The binder covers a varied surface on its target, a HIT domain-containing protein from Methanobacteriales. The site spans several strands, the loops beside them and a helix that carries both lysines and hydrophobic side chains. The binder itself is a helical minibinder of 94 residues.

Target sequence: MIILAPDQRNLGTCVVALKRDEKELSRLKDEEWADFSQLVKKLESAMRKAFNSTHFNWGCLMNSAYQEDPPCPHLHWHFIPRYKNPVEFNGKIFDDPCFGKSTMYNRDPPIKLSSNFKTEIKKHILKYLKLKSGRDDKST

Starting binder sequence: NEDDKPISSREKEIGRPLFKGDDPQVGRDLVKILVEKDGSDDPKVKKLKRTIRKLVDAAGKEFDGDGDLDDLDKEVQKLKKKIKKLVKEIKAEQ

Predicted starting complex, target first:
Amino acid sequence: MIILAPDQRNLGTCVVALKRDEKELSRLKDEEWADFSQLVKKLESAMRKAFNSTHFNWGCLMNSAYQEDPPCPHLHWHFIPRYKNPVEFNGKIFDDPCFGKSTMYNRDPPIKLSSNFKTEIKKHILKYLKLKSGRDDKST
Amino acid sequence: NEDDKPISSREKEIGRPLFKGDDPQVGRDLVKILVEKDGSDDPKVKKLKRTIRKLVDAAGKEFDGDGDLDDLDKEVQKLKKKIKKLVKEIKAEQ
């Protein structure tokens, strides 16, 4: 399951979530690993074509879930496209001021985008996701 | 029946990000209610659980390529408004 992240400071940032209830990466099933491998190939290819992304960060984090009592983590990945050069999309310039470093060093406020702007981002990504297989294998 | 099902970890963990850009306090309050009141018989809590399931399902389909994305985004916005209202009502009753 792929969800566009609300904070688009790095254009194309998504959350990839497992559909099955699971807390730990080490408990992922072999078929789910295979599905994730195919998703990684499709999503990275789509971002390169859609936005000319340079490379990608993947993070399997659950920090916020452990602030609740009891904790209820759910296995997911943050997917963060990285940009050596600025990208123009739909009349707005997106850059990566921390390129070469962790995005944790980005002190800029989150970019406020309208619902319509986020829809256009999703449409553009979806166009390039369909070119390879027409499948979103996040059905696990 | 759907009203008796516990809210899943996926529904709790994904619900917060869907509000973060626009209404981050709604996202925090939502997760708190779902953690503390999952077994409640309160009709507003049951409706909140149904509404968040619909939201996560609709948002999770956006990259499937099977539907009209404009229609899905309209449904997502409608469901977010309902959740904001329910969260505020439940919080006010505390």

Every structure and every effect on binding described here comes from computation rather than experiment. Each round makes one substitution in the binder and compares the variant with the current lead, which at first is the starting design.

Round 1 tests p.Leu69Asp in the binder's fourth helix, where the leucine rests against target Thr119, Lys122 and Lys123. With this substitution applied, binding is predicted to be reduced, and the starting design remains the lead. The variant cannot be placed reliably on the target, so its contacts are unknown. A negative charge might seem to suit the lysines, but their side chains also have long hydrocarbon stems, which leucine probably covers better than a short carboxylate can.

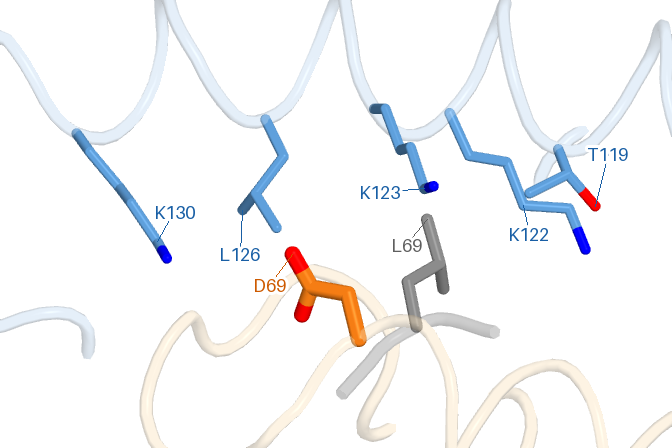
The p.Leu69Asp site with target Thr119, Lys122, Lys123, Leu126 and Lys130, showing the old side chain in gray, the new one in orange and target residues in blue. Only one of the repeated predictions is pictured each time, with dashes for its possible hydrogen bonds; only those that persist from model to model count as bonds in the text.

Round 2 tests p.Phe63Leu in the loop between the binder's third and fourth helices. The phenylalanine touches target Ile2, Leu4, Lys122, Ile125 and Leu129. The variant is a stronger predicted binder and becomes the current lead. Leu63 contacts target Ile2, Lys122 and Leu126, while binder Val56 loses its contact with target Met1. A smaller, branched side chain may fit this largely aliphatic patch more comfortably than a rigid ring.

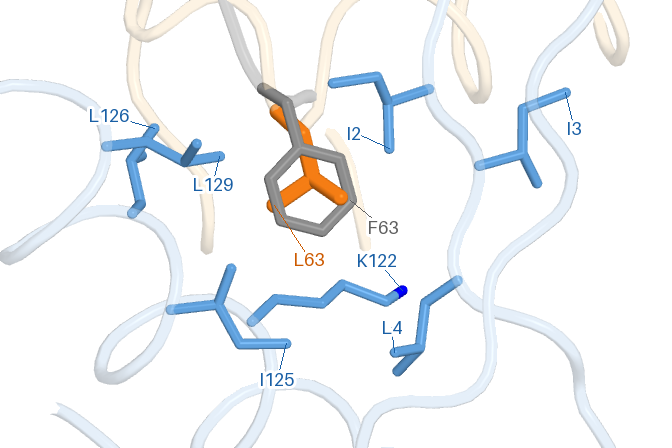
The p.Phe63Leu site with target Ile2, Ile3, Leu4, Lys122, Ile125, Leu126 and Leu129.

Round 3 tests p.Leu63Trp, replacing the leucine that now meets target Ile2, Lys122 and Leu126. In the model, this hurts binding greatly, and leucine stays. No dependable bound arrangement emerges. Tryptophan is larger than either leucine or phenylalanine, so the likely problem is a lack of room.

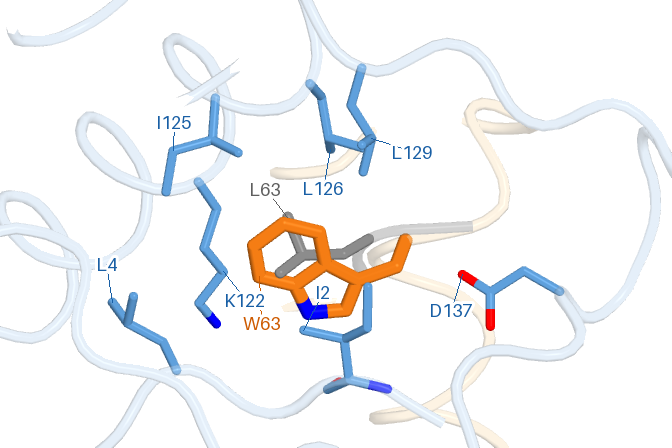
The p.Leu63Trp site among target residues including Ile2, Leu4, Lys122, Ile125, Leu126 and Leu129.

Round 4 tests p.Leu63Lys, again at the contact with target Ile2, Lys122 and Leu126. The predicted interaction suffers severely, and the lead is unchanged. This variant's position on the target is also uncertain. Lysine would bring a positive charge into a hydrophobic patch and close to target Lys122, both plausible penalties.

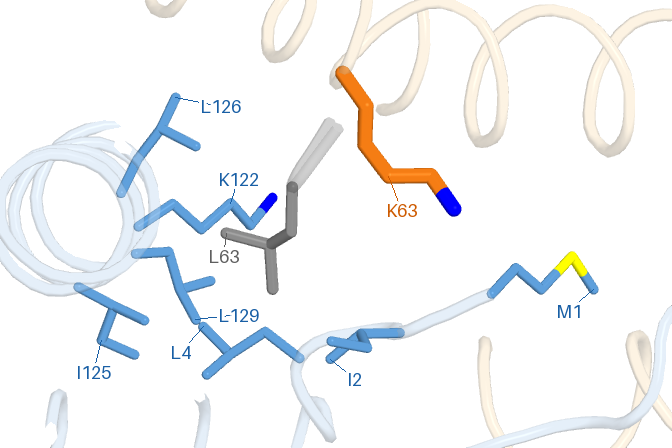
The p.Leu63Lys variant laid onto the earlier design's pose, among target residues including Ile2, Leu4, Lys122 and Leu126.

Round 5 tests p.Glu62Ile in the binder's third helix. The glutamate lies against target Lys122 and forms a salt bridge with it. With isoleucine here, binding is expected to weaken, so Glu62 is retained. Ile62 still touches the lysine but cannot pair with its charge, which probably contributes to the loss. Other contacts shift too: binder Asp64 gains a salt bridge to target Lys19, for example, while binder Ser9 and Arg10 lose hydrogen bonds to target His74.

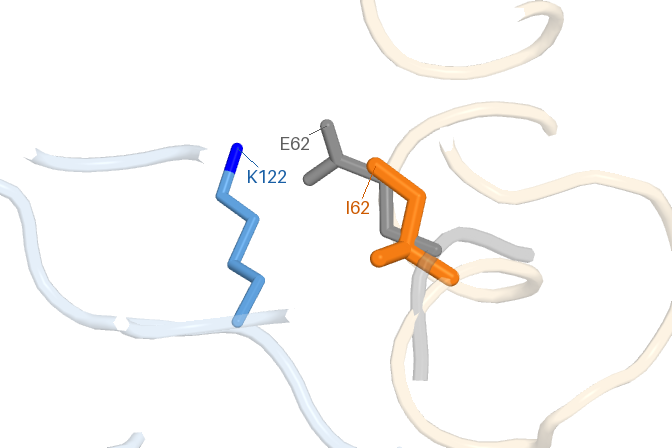
The p.Glu62Ile site with target Lys122.

Round 6 tests p.Pro17Glu in the binder's first helix, where the proline only grazes target Pro6 and Val15. The variant is a far stronger predicted binder and takes over as the current lead. Glu17 settles against target Val15. Binder Ile14 gains a contact with target Ile3, and binder Glu13 gains a hydrogen bond to target His76 while losing touch with target Ala65. Proline lacks the backbone hydrogen used in helical hydrogen bonding, and Glu17 makes no salt bridge, so the benefit may come from a better-seated helix more than from charge.

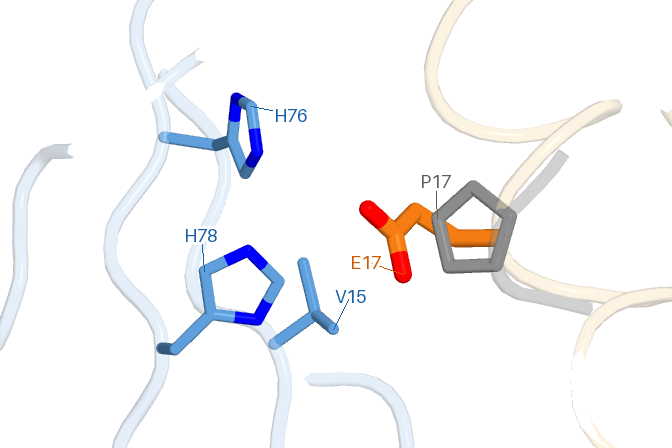
The p.Pro17Glu site with target Val15, His76 and His78.

Round 7 tests p.Arg16Asn one position earlier, where the arginine leans on target Ser64. The substitution neither helps nor hurts computed binding appreciably and is not carried forward. Asn16 hardly reaches the serine. Binder Val35 gains a contact with target Glu68, while binder Arg10 loses a backbone hydrogen bond to target His74, and these shifts may roughly cancel.

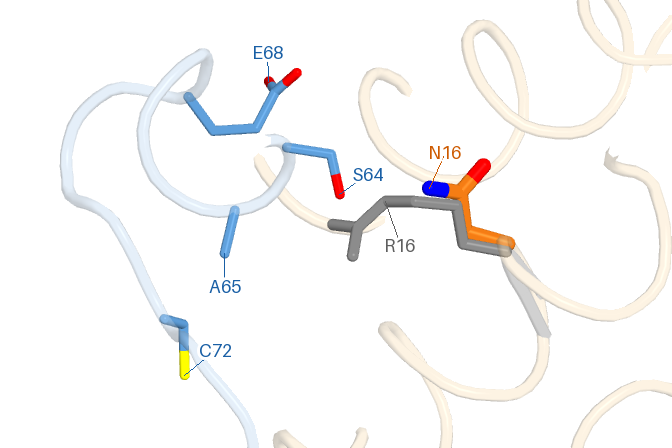
The p.Arg16Asn site with target Ser64, Ala65, Glu68 and Cys72.

Round 8 tests p.Asp73Leu in the binder's fourth helix, where the aspartate forms a hydrogen bond with target Thr119. The modelled interaction suffers greatly, and Asp73 stays. The variant yields no trustworthy placement to inspect. A leucine side chain cannot form that hydrogen bond, and it probably suits the surrounding hydroxyl groups and lysine charges poorly.

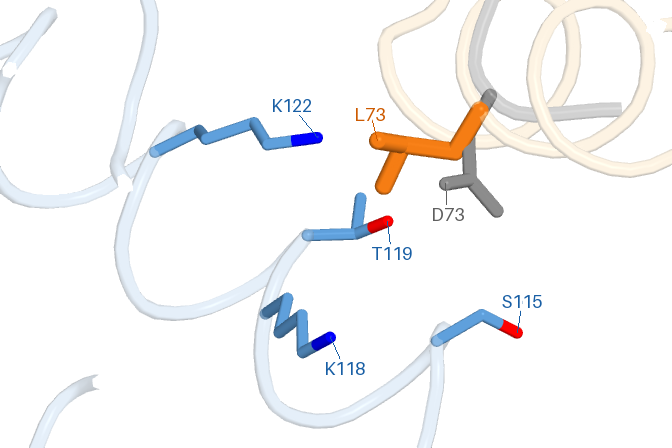
The p.Asp73Leu variant laid onto the earlier design's pose, with target Ser115, Lys118, Thr119 and Lys122.

Round 9 tests p.Lys32Asn in the binder's second helix, where the lysine just brushes target Glu68. With this substitution applied, predicted binding is roughly maintained, and the current lead stands. Asn32 has no consistent partner on the target, suggesting that the lysine adds little. Binder Glu13 also loses its hydrogen bond to target His76 at no evident cost.

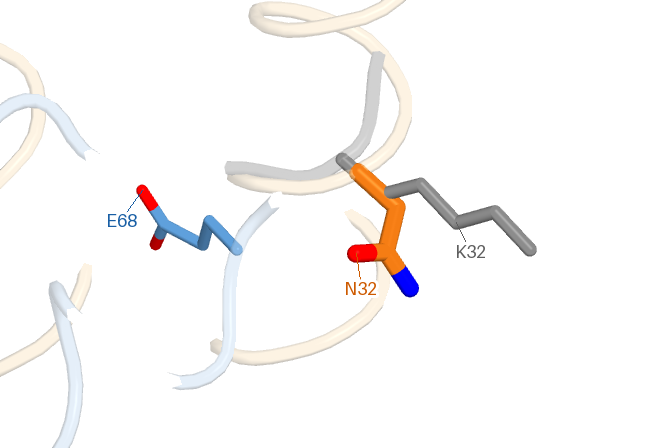
The p.Lys32Asn site with target Glu68.

Round 10 tests p.Asp64Ala, in the binder loop beside Leu63. The aspartate makes only glancing contact with target Leu126 and Leu131. The variant is a stronger predicted binder and becomes the current lead. Ala64 itself scarcely meets target Leu126, but binder Leu63 now also reaches target Leu4 and Ile125. Removing a charge next to the hydrophobic patch may let the loop settle more closely, apparently outweighing a new approach of like charges between binder Asp70 and target Glu120.

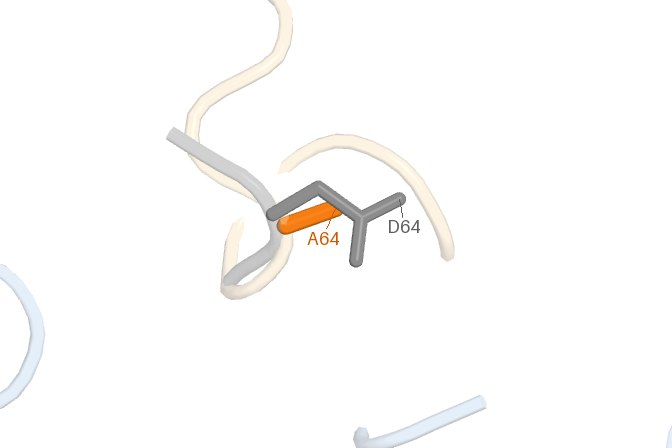
The p.Asp64Ala site, with no target residue near enough to be drawn.

Round 11 tests p.Val35Met in the binder's second helix, where the valine sits against target Pro70 and Cys72. The change has little effect either way on computed binding, so valine is kept. Met35 preserves both contacts and extends to target Glu68. The extra contact may only repay the cost of ordering a more flexible side chain.

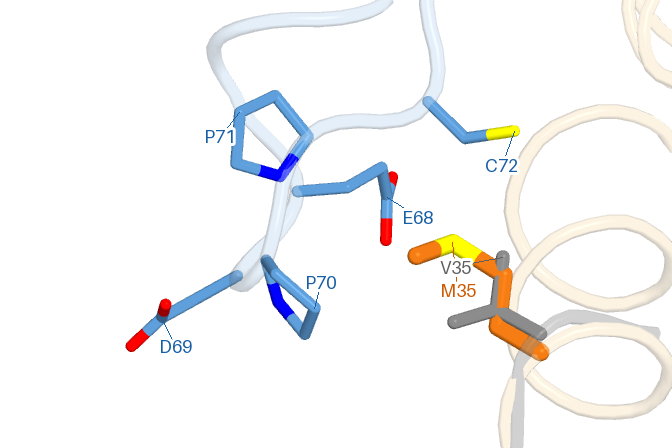
The p.Val35Met site with target Glu68, Asp69, Pro70, Pro71 and Cys72.

Round 12 tests p.Leu69Asp in the current lead, where the leucine now lies against target Lys122, Lys123 and Leu126. The predicted interaction suffers heavily, and leucine is retained. Of those partners, Asp69 keeps only Lys123, and it forms no salt bridge. Nearby, binder Asp73 trades its contacts with target Ser115 for a salt bridge to target Lys122, and binder Gln77 gains a hydrogen bond to that serine. These polar gains seem unable to replace the lost hydrophobic packing.

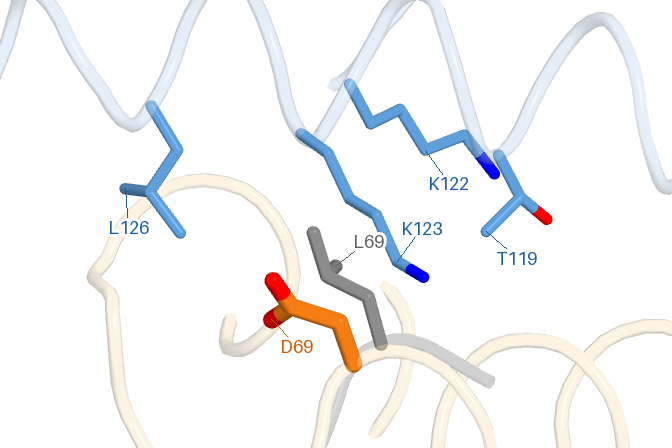
The p.Leu69Asp site with target Thr119, Lys122, Lys123 and Leu126.

Round 13 tests p.Arg10Tyr in the binder's first helix. The arginine touches target Met1, Lys19 and His74, with a backbone hydrogen bond to the histidine. With tyrosine in place, binding is expected to stay about the same, and the lead does not change. Tyr10 keeps those interactions and adds contacts with target Ala17 and Leu18, plus a backbone hydrogen bond to target Asp21. More hydrogen bonds appear nearby, but binder Ile14 loses target Ile3 and Ala17, and binder Val56 loses target Met1. The gains are plausibly offset by these losses.

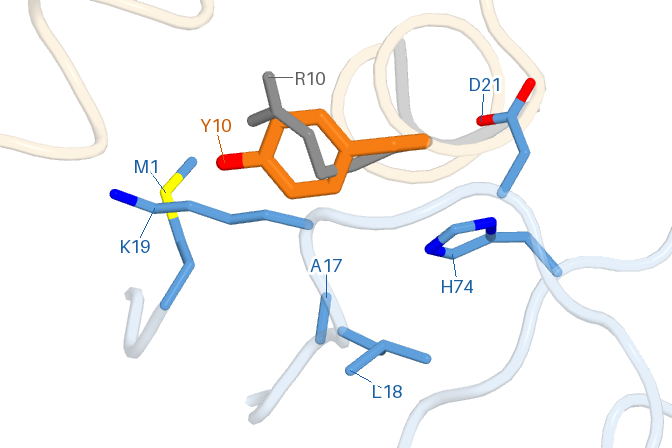
The p.Arg10Tyr site with target Met1, Ala17, Leu18, Lys19, Asp21 and His74.

Round 14 tests p.Leu18Ile in the same binder helix, where the leucine rests on target Ile3. The variant is comparable to the current lead in predicted binding and is set aside. The new isoleucine only skims target Ile3 and Pro6, and binder Ile14 loses its contact with target Ala17. Close packing at binder position 18 therefore appears to matter little.

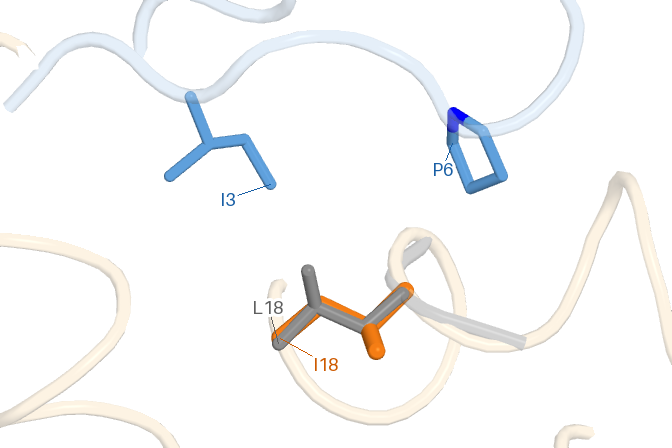
The p.Leu18Ile site with target Ile3 and Pro6.

Round 15 tests p.Ser8Thr in the loop before the binder's first helix, where the serine is in marginal contact with target Asp21. This makes no clear difference to modelled binding, and serine stays. Thr8 touches the aspartate just as lightly, so its added methyl group probably finds nothing useful to cover.

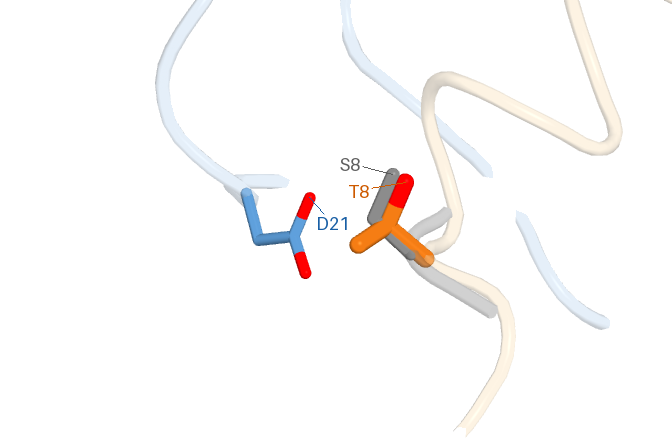
The p.Ser8Thr site with target Asp21.

Round 16 tests p.Arg10Glu, reversing the charge of the binder residue that meets target Met1, Lys19 and His74. The predicted interaction is essentially unaffected, and arginine is kept. Glu10 loses the methionine but retains the other two partners and the backbone hydrogen bond to target His74. Binder Ser9 gains a backbone hydrogen bond to target Asp21, and binder Lys20 a hydrogen bond to target Ser64. Since arginine, tyrosine and glutamate fare alike, backbone placement may matter more here than side-chain identity.

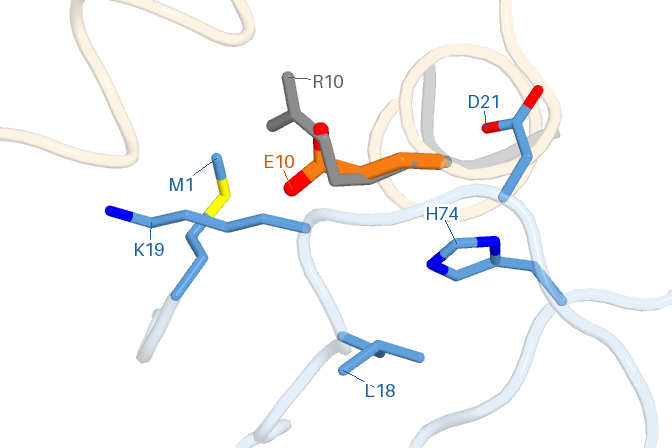
The p.Arg10Glu site with target Met1, Leu18, Lys19, Asp21 and His74.

The best design of the series carries p.Pro17Glu/p.Phe63Leu/p.Asp64Ala. It is predicted to bind far better than the starting design, and its interface is modelled with confidence.

Final binder sequence: NEDDKPISSREKEIGRELFKGDDPQVGRDLVKILVEKDGSDDPKVKKLKRTIRKLVDAAGKELAGDGDLDDLDKEVQKLKKKIKKLVKEIKAEQ

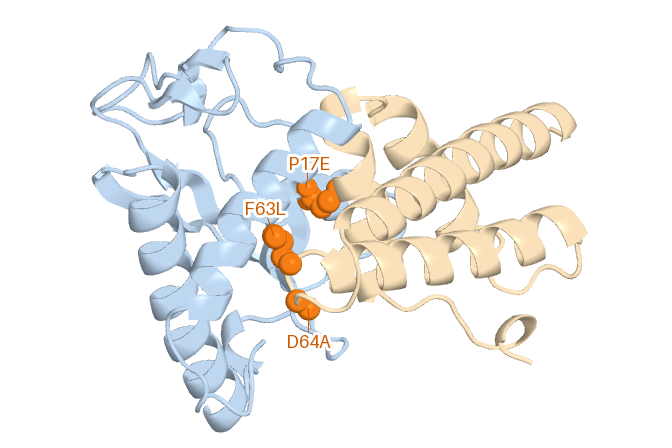
The whole final complex, with the target in pale blue, the binder in pale orange and the side chains that differ from the start as orange spheres.

Against this target, the predictions favor hydrophobic anchors of moderate size with acidic residues nearby. Binder position 63 does best with leucine on the patch around target Ile2, Leu4 and Ile125, and with alanine rather than aspartate beside it at position 64. Binder position 69 favors leucine across target Lys122, Lys123 and Leu126. Along the same target helix, the models prefer binder Glu62 for its salt bridge to target Lys122, and binder Asp73 for its hydrogen bonds to target Ser115 and Thr119.

The binder's first helix covers the target's strands and the loop at target His74, and it does far better with glutamate than proline at position 17. Binder Ser9, Glu13 and Ile14 also line this contact, though their preferences are untested. Binder positions 8, 10, 16, 18, 32 and 35 tolerate the substitutions tried, with no clear gain. The predictions argue against excess bulk or positive charge at binder position 63, aspartate at 69, hydrophobic replacements at 62 and 73, and proline at 17.